Fitting a nanobody to a GLPGLI family protein

How can one small protein satisfy a surface that mixes greasy side chains, charges of both signs and exposed backbone? Hydrophobic groups need covering, yet any polar group buried along with them needs a partner to replace its water. This is the problem posed by a GLPGLI family protein from Flavobacterium ardleyense. Nothing here rests on binding measurements: every structure and effect is a prediction.

The target: MKRYHMKHIILFFLLVQSFLVFSQYKSGRIEYNLVIGHDEKLANDEKFKFVLESAIEGAKLISFDLVFNNESSFFKKKESLENENTGYAEAMSGAKDCYYNIKNGIEKIKQIDNYTGHFVIKYNDETKWELSEETKIIDNYICYKAISTQIVINSKSTFTHPVIAWYCPSIPFSYGPKGYTGLPGLILELQVRHIKWGATKISLSTENKIIDEPTKGKVVTEEEYKNIVIKGSPTF

The starting nanobody: DVQLQESGGGLVQAGGSLRLSCAASGSSLVKYAVGWWRQAPGKEREFVARISSDGKILLADSVKGRFTISIDSAENTLALQMNRLKPEDTAVYYCFAINGDIYWGQGTQVTVSS

Predicted structure:
Amino acid sequence: MKRYHMKHIILFFLLVQSFLVFSQYKSGRIEYNLVIGHDEKLANDEKFKFVLESAIEGAKLISFDLVFNNESSFFKKKESLENENTGYAEAMSGAKDCYYNIKNGIEKIKQIDNYTGHFVIKYNDETKWELSEETKIIDNYICYKAISTQIVINSKSTFTHPVIAWYCPSIPFSYGPKGYTGLPGLILELQVRHIKWGATKISLSTENKIIDEPTKGKVVTEEEYKNIVIKGSPTF
Amino acid sequence: DVQLQESGGGLVQAGGSLRLSCAASGSSLVKYAVGWWRQAPGKEREFVARISSDGKILLADSVKGRFTISIDSAENTLALQMNRLKPEDTAVYYCFAINGDIYWGQGTQVTVSS
């Protein structure tokens, strides 16, 4: 009986020690790949089926870093070979956009460069997640499924695209690729329509790392940016 | 979404020049990767030139030094200046724009005679 109680006390202490180690991580870096999949609408257009196929191949050369700490995160494409295929993949996925997110902040920051200039776009992202009990394992982490929708408004109609995230509660940082946040764990896989960002390398650290807010460019709201690109305002 | 209309094709002698234009409406070209591809009869389509949304230019090896691609953001047009034209440049030329989705024009015929 004493040995049995002592064994449970030792096991409990070991479990508590494991939780404390995870809660001590202060920063990290996740590398993501890019996967462009099949899309029936684009694949059925015989004129441009090859562009989708080229983007699928180009995506294989593209990767991203998410760096984060307890205060913020920064998501950016890594430098890669530039060719026809990567150009289609980048244009299709918005891969050149950078995202800065403050923990628990409503206001988010997107950095966009175009040939008219450099822009720092401040916006509010109101992504609403539906949590699921479905699980899978990514790089030895148990991840849970969350579902949302992306609302797309064009000149003719409003569309929705499915958003699927697999988040890892064992990494208790509420960040992810492409400015997606607000889940109770780090997003290790994100899919928006036919495009997927998947973690390929996870590096966690007990050291804090300072993450600089992007400041290069004209600071604008999302509405101001739309007006600039629609009207062609000279902002060089 | 964006609507694209090509113009400026025609018949030209070898060694001559031609300027293609692609007028865009419904959206500004500055938020797209934009460019040109071409297709000759009985051949597969061929990449010609592209400007990425950040302004980086890529030209096919077959047209480097002869073709120049540009955007006039004030007029919302894409241009392809084609110099020292060869019979091998004979094709239907299409402009395209990509930002998530893909948009294209109707094509314009370029014929280079010997």

Numbering runs sequentially along each chain, without an antibody scheme. Each variant is built on and compared with the best design so far, the parent sequence.

1. What happens when Asp101Tyr puts an aromatic ring into the binder's CDR3? Predicted affinity rises. The aspartate forms a salt bridge with the target's Arg193, whereas tyrosine hydrogen-bonds to both Arg193 and His161. Its longer reach and hydroxyl group seem to repay the lost charge pair, and Tyr101 joins the parent sequence.

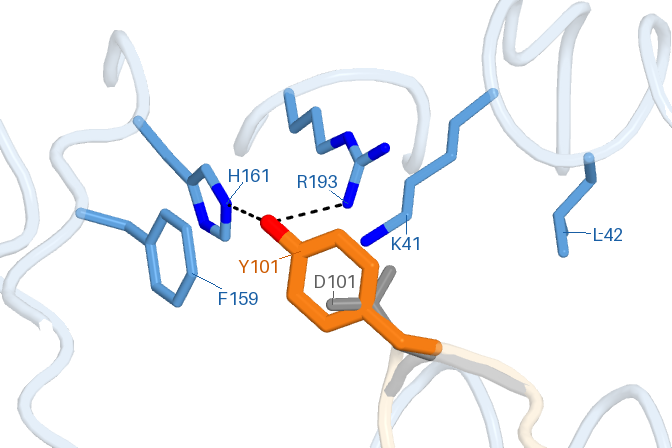
Asp101Tyr beside the target's Phe159, His161 and Arg193, with the old side chain gray, the new one orange and target residues blue. Only one of the repeated predictions is pictured each time, with dashes for its possible hydrogen bonds; the text goes by what most predictions agree on, which may be fewer bonds.

2. Can leucine do the same job, as Tyr101Leu? This variant underperforms in silico. Leucine cannot make tyrosine's hydrogen bonds to the target's His161 and Arg193, and it finds no lasting contact in their place. In this setting, hydrophobicity alone appears insufficient, so tyrosine stays.

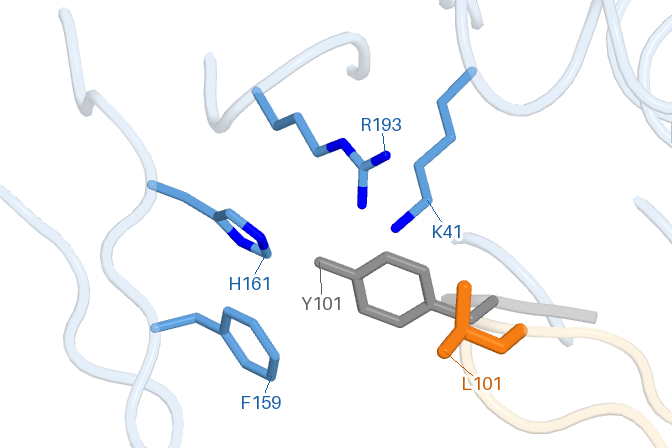
Tyr101Leu near the target's Phe159, His161 and Arg193.

3. What does Arg50Ser do in CDR2? Computed binding goes down sharply. Arginine donates hydrogen bonds to the backbone of the target's Asn83 and Glu84, which serine is probably too short to reach. The variant has no reliably modelled binding position, so its contacts cannot be read, and it is dropped.

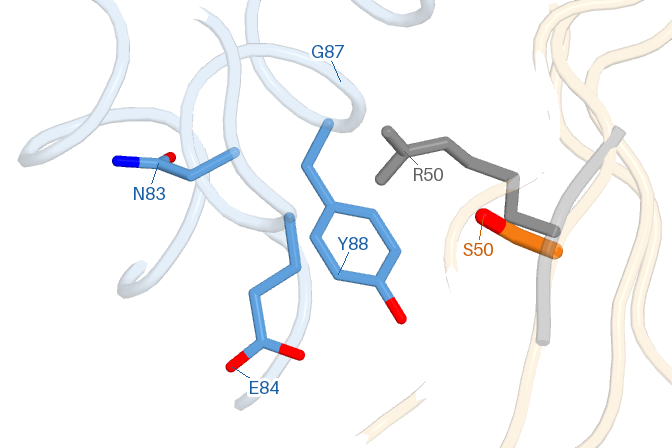
Arg50Ser with the target's Asn83, Glu84, Gly87 and Tyr88.

4. How does Ile102Arg fare in CDR3? It is far inferior by the score, and the complex can no longer be modelled with confidence. Isoleucine rests against Phe48 and Val51 on a target helix. A long, charged side chain may be hard to accommodate on that greasy patch, and the parent sequence is unchanged.

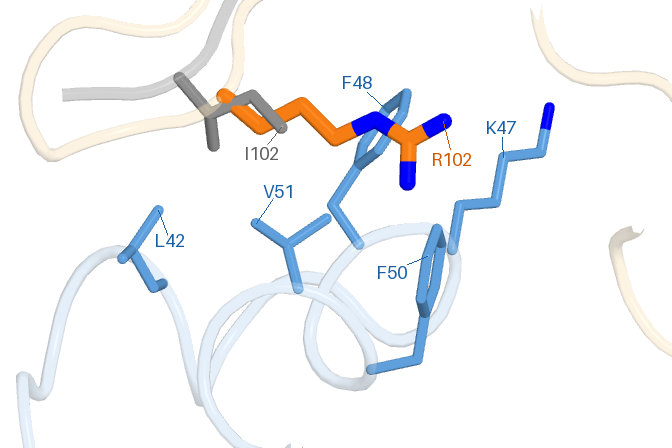
Ile102Arg, overlaid on the earlier design's pose, near the target's Lys47, Phe48 and Val51.

5. Would a bulky hydrophobic residue serve at position 50, as Arg50Ile? The substitution is predicted to weaken binding greatly, again leaving the nanobody's placement uncertain. Isoleucine is larger than serine but cannot donate arginine's hydrogen bonds to the target backbone. Reach and polarity together seem to matter, and Arg50 remains.

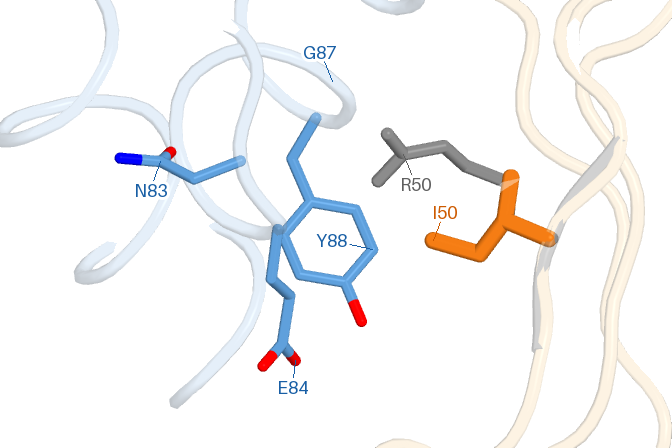
Arg50Ile, superimposed on the earlier design's pose, near the target's Asn83, Glu84 and Tyr88.

6. What comes of enlarging a CDR1 residue with Ala33Leu? The variant outperforms the parent sequence in silico and replaces it. Alanine only grazes the target's Ala91, while leucine packs against both Tyr88 and Ala91, plausibly filling spare room along this helix. Other contacts shift too: the binder's Gly100 gains a backbone hydrogen bond to the target's Arg193, while light rearrangement in CDR2 costs contacts with the target's Asn83 and Asp113.

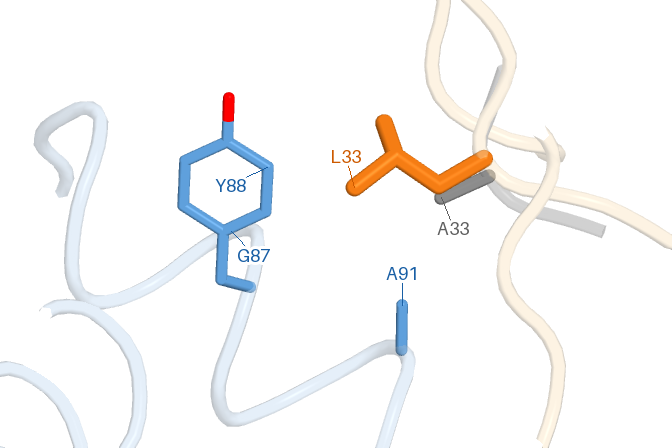
Ala33Leu alongside the target's Gly87, Tyr88 and Ala91.

7. What if two arginines arrive together, Lys31Arg in CDR1 and Leu58Arg in CDR2? Computed binding goes up, and both are carried forward. Lys31 scarcely reaches the target's Val229, but Arg31 lies against Tyr225 and Lys226. Arg58 preserves leucine's packing on the target's Glu84 and adds a salt bridge to it, while the binder's Val30 loses touch with the target's Val229. Either arginine could help, and this variant cannot divide the credit.

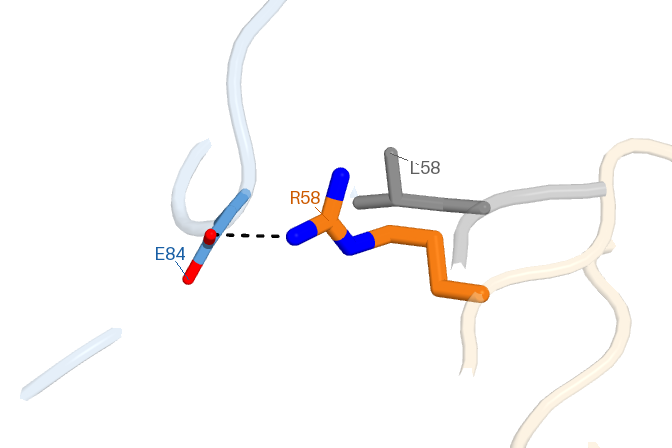
Leu58Arg next to the target's Glu84.

8. How does Arg50Ser behave in this altered parent sequence? Predicted affinity falls, though less steeply than before. Arginine here hydrogen-bonds to the backbone of the target's Glu84 and leans on Tyr88, while serine holds no steady contact. The intervening substitutions may cushion the loss, but Arg50 is still preferred.

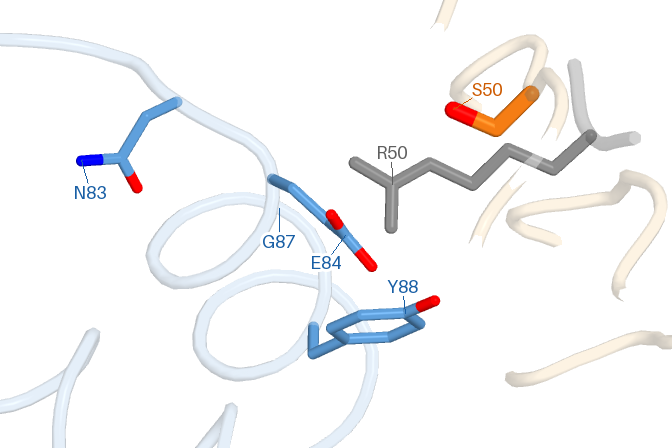
Arg50Ser near the target's Asn83, Glu84 and Tyr88.

9. And what of Tyr101Leu in the same background? Computed binding is about unchanged. Tyrosine packs on the target's Phe159 and Arg193 and hydrogen-bonds to His161, whereas leucine merely brushes Val152, His161 and Arg193. New packing between the binder's Ile98 and the target's Met92 may compensate. Tyrosine is retained, although its advantage evidently depends on the surrounding sequence.

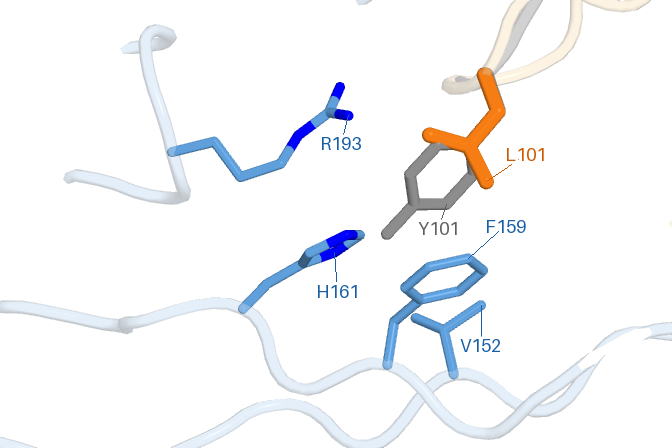
Tyr101Leu among the target's Val152, Phe159, His161 and Arg193.

10. What follows from enlarging two small residues, with Ser28Tyr in CDR1 and Gly100Val in CDR3? The pair is inferior by the score and is set aside. Tyr28 meets the target's Ile230 but lacks serine's backbone hydrogen bond with Lys226. Valine gives up glycine's backbone bonds to the target's Ala91 and Arg193 for glancing contacts, and the binder's Tyr101 loses its bond to His161. Extra target contacts at the binder's Val30 do not make up the difference. Bulk may disturb either loop, so neither substitution can be blamed alone.

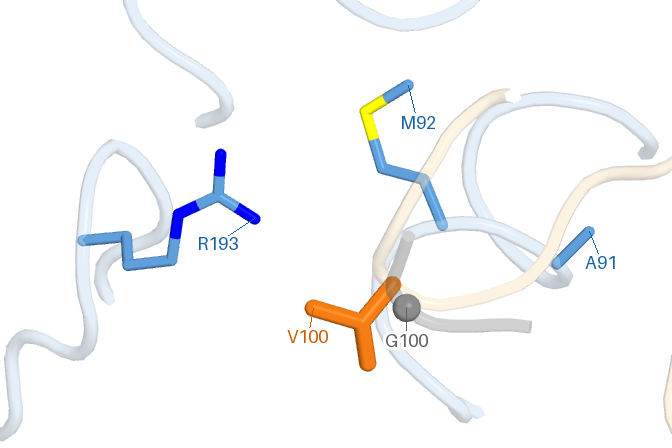
Gly100Val by the target's Ala91, Met92 and Arg193.

11. How much difference does Ser52Ile make in CDR2? Predicted affinity falls steeply. Both residues make only marginal contact with the target's Tyr115, and no loss appears elsewhere, so the contacts do not explain the result. A branched side chain might disturb the loop's own shape, but that is conjecture. Ser52 stays.

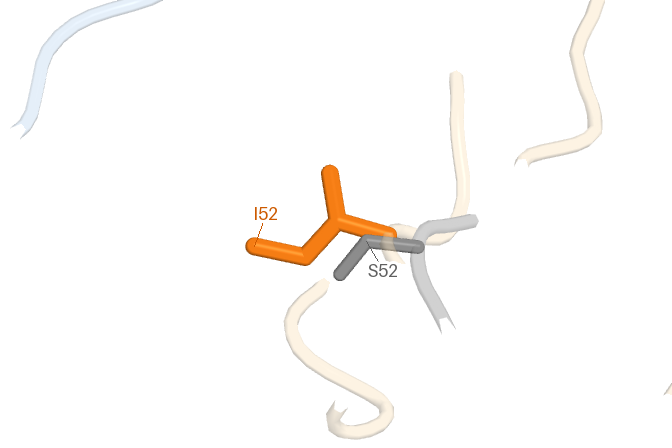
Ser52Ile, with no target residue close enough to be drawn.

12. What does a neutral amide do at position 102, as Ile102Gln? It is predicted to strengthen binding and enters the parent sequence. Glutamine keeps isoleucine's packing on the target's Phe48, Val51 and Met92 and adds a hydrogen bond to the Phe48 backbone. Elsewhere, the binder's Glu44 gains contact with the target's Phe50, while Tyr101 loses its bond to the target's His161. Set beside Ile102Arg, this suggests that the patch accepts a polar tip, provided it is compact and uncharged.

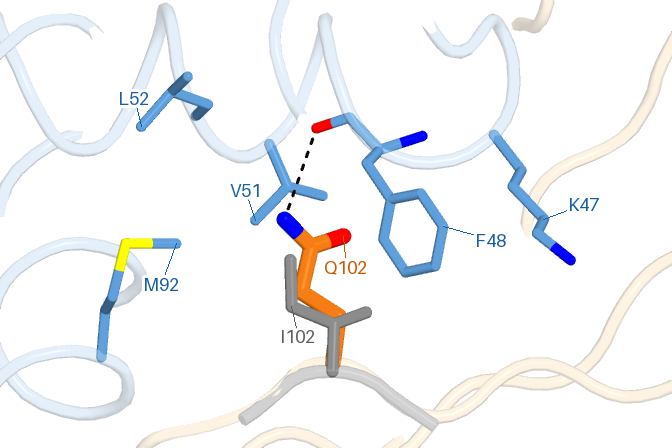
Ile102Gln with the target's Phe48, Val51 and Met92.

13. What happens when position 28 changes by itself, with Ser28Ile? The variant underperforms in silico and is discarded. Serine hydrogen-bonds to the backbone of the target's Lys226 and Ile228, and isoleucine exchanges those bonds for packing on Lys226, Val229 and Ile230. Framework contacts with the target's Phe50 and Ser155 also disappear. As the tyrosine variant hinted, a small polar residue seems to suit this stretch of backbone.

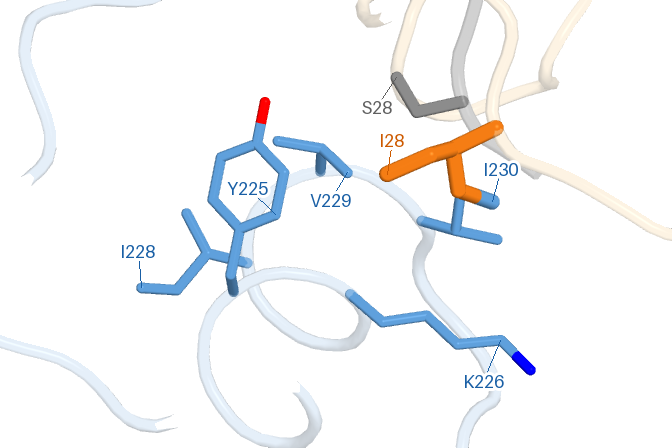
Ser28Ile near the target's Lys226, Ile228, Val229 and Ile230.

14. Can a large ring replace a charge in CDR2, as Asp54Trp? Computed binding goes down. Aspartate forms a salt bridge with the target's Lys96, while tryptophan simply lies against Glu90 and Lys96. Covering charged residues is probably worth less than pairing with one, so Asp54 is kept.

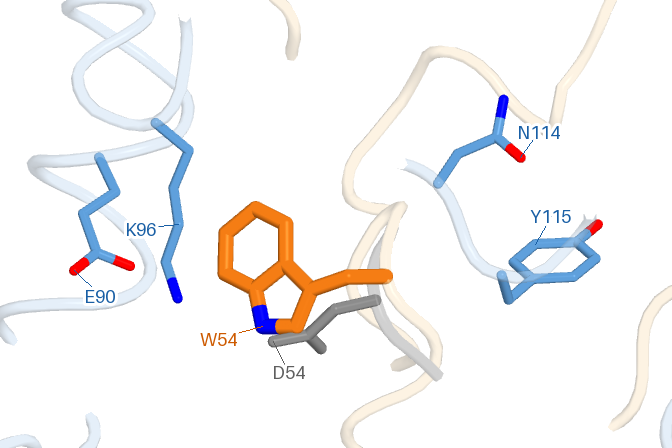
Asp54Trp beside the target's Glu90 and Lys96.

15. Does it matter which basic residue occupies position 58, given Arg58Lys? Predicted affinity holds roughly level. In this model arginine packs on the target's Glu84 without the earlier salt bridge, while lysine both packs and pairs with it. The two appear interchangeable here, and the parent sequence keeps arginine.

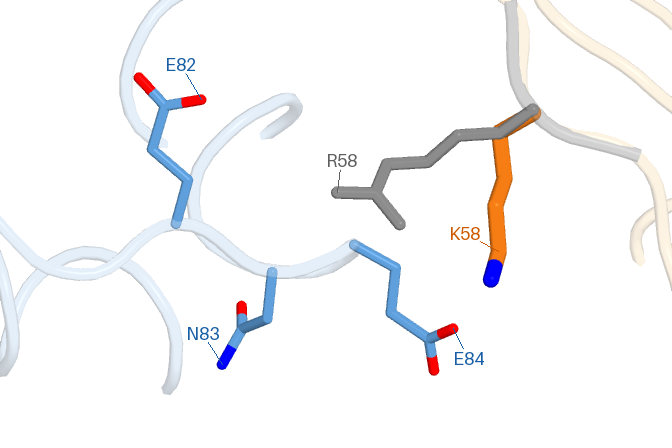
Arg58Lys with the target's Glu82, Asn83 and Glu84.

The best design overall is variant 12, carrying Lys31Arg, Ala33Leu, Leu58Arg, Asp101Tyr and Ile102Gln. It is far superior to the starting nanobody by the score, and its interface is modelled with confidence.

Its sequence: DVQLQESGGGLVQAGGSLRLSCAASGSSLVRYLVGWWRQAPGKEREFVARISSDGKIRLADSVKGRFTISIDSAENTLALQMNRLKPEDTAVYYCFAINGYQYWGQGTQVTVSS

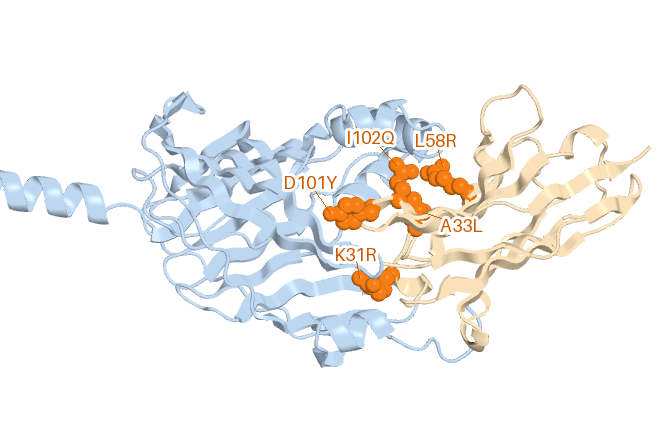
The final complex, with the target pale blue, the binder pale orange and side chains that differ from the start as orange spheres.

So what does this target want? The predictions favor hydrophobic cover for its Tyr88 and Ala91, supplied by the binder's Leu33 alongside the untested Phe96 and Ile98. They favor a long hydrogen-bond donor, Arg50, reaching the backbone at the target's Glu84, and a neutral Gln102 that both packs and hydrogen-bonds at the target's Phe48. The binder's framework tryptophans, Trp37 and Trp104, cover the same helix, though neither is varied.

Around this core, the predictions favor an acidic Asp54 facing the target's Lys96 and accept either arginine or lysine at binder position 58, facing Glu84. Arg31 is supported only together with Arg58. Tyrosine suits position 101, near the target's Phe159 and Arg193, although leucine matches it in one background.

What should be avoided? The predictions argue against shortening Arg50 or making it hydrophobic, against arginine at 102, and against tryptophan at 54. They also favor leaving the binder's Ser28, Ser52 and, less certainly, Gly100 small. Added bulk pays in these models where it preserves the polar contacts that matter, and tends to cost where it trades a backbone hydrogen bond or the Lys96 salt bridge for packing alone.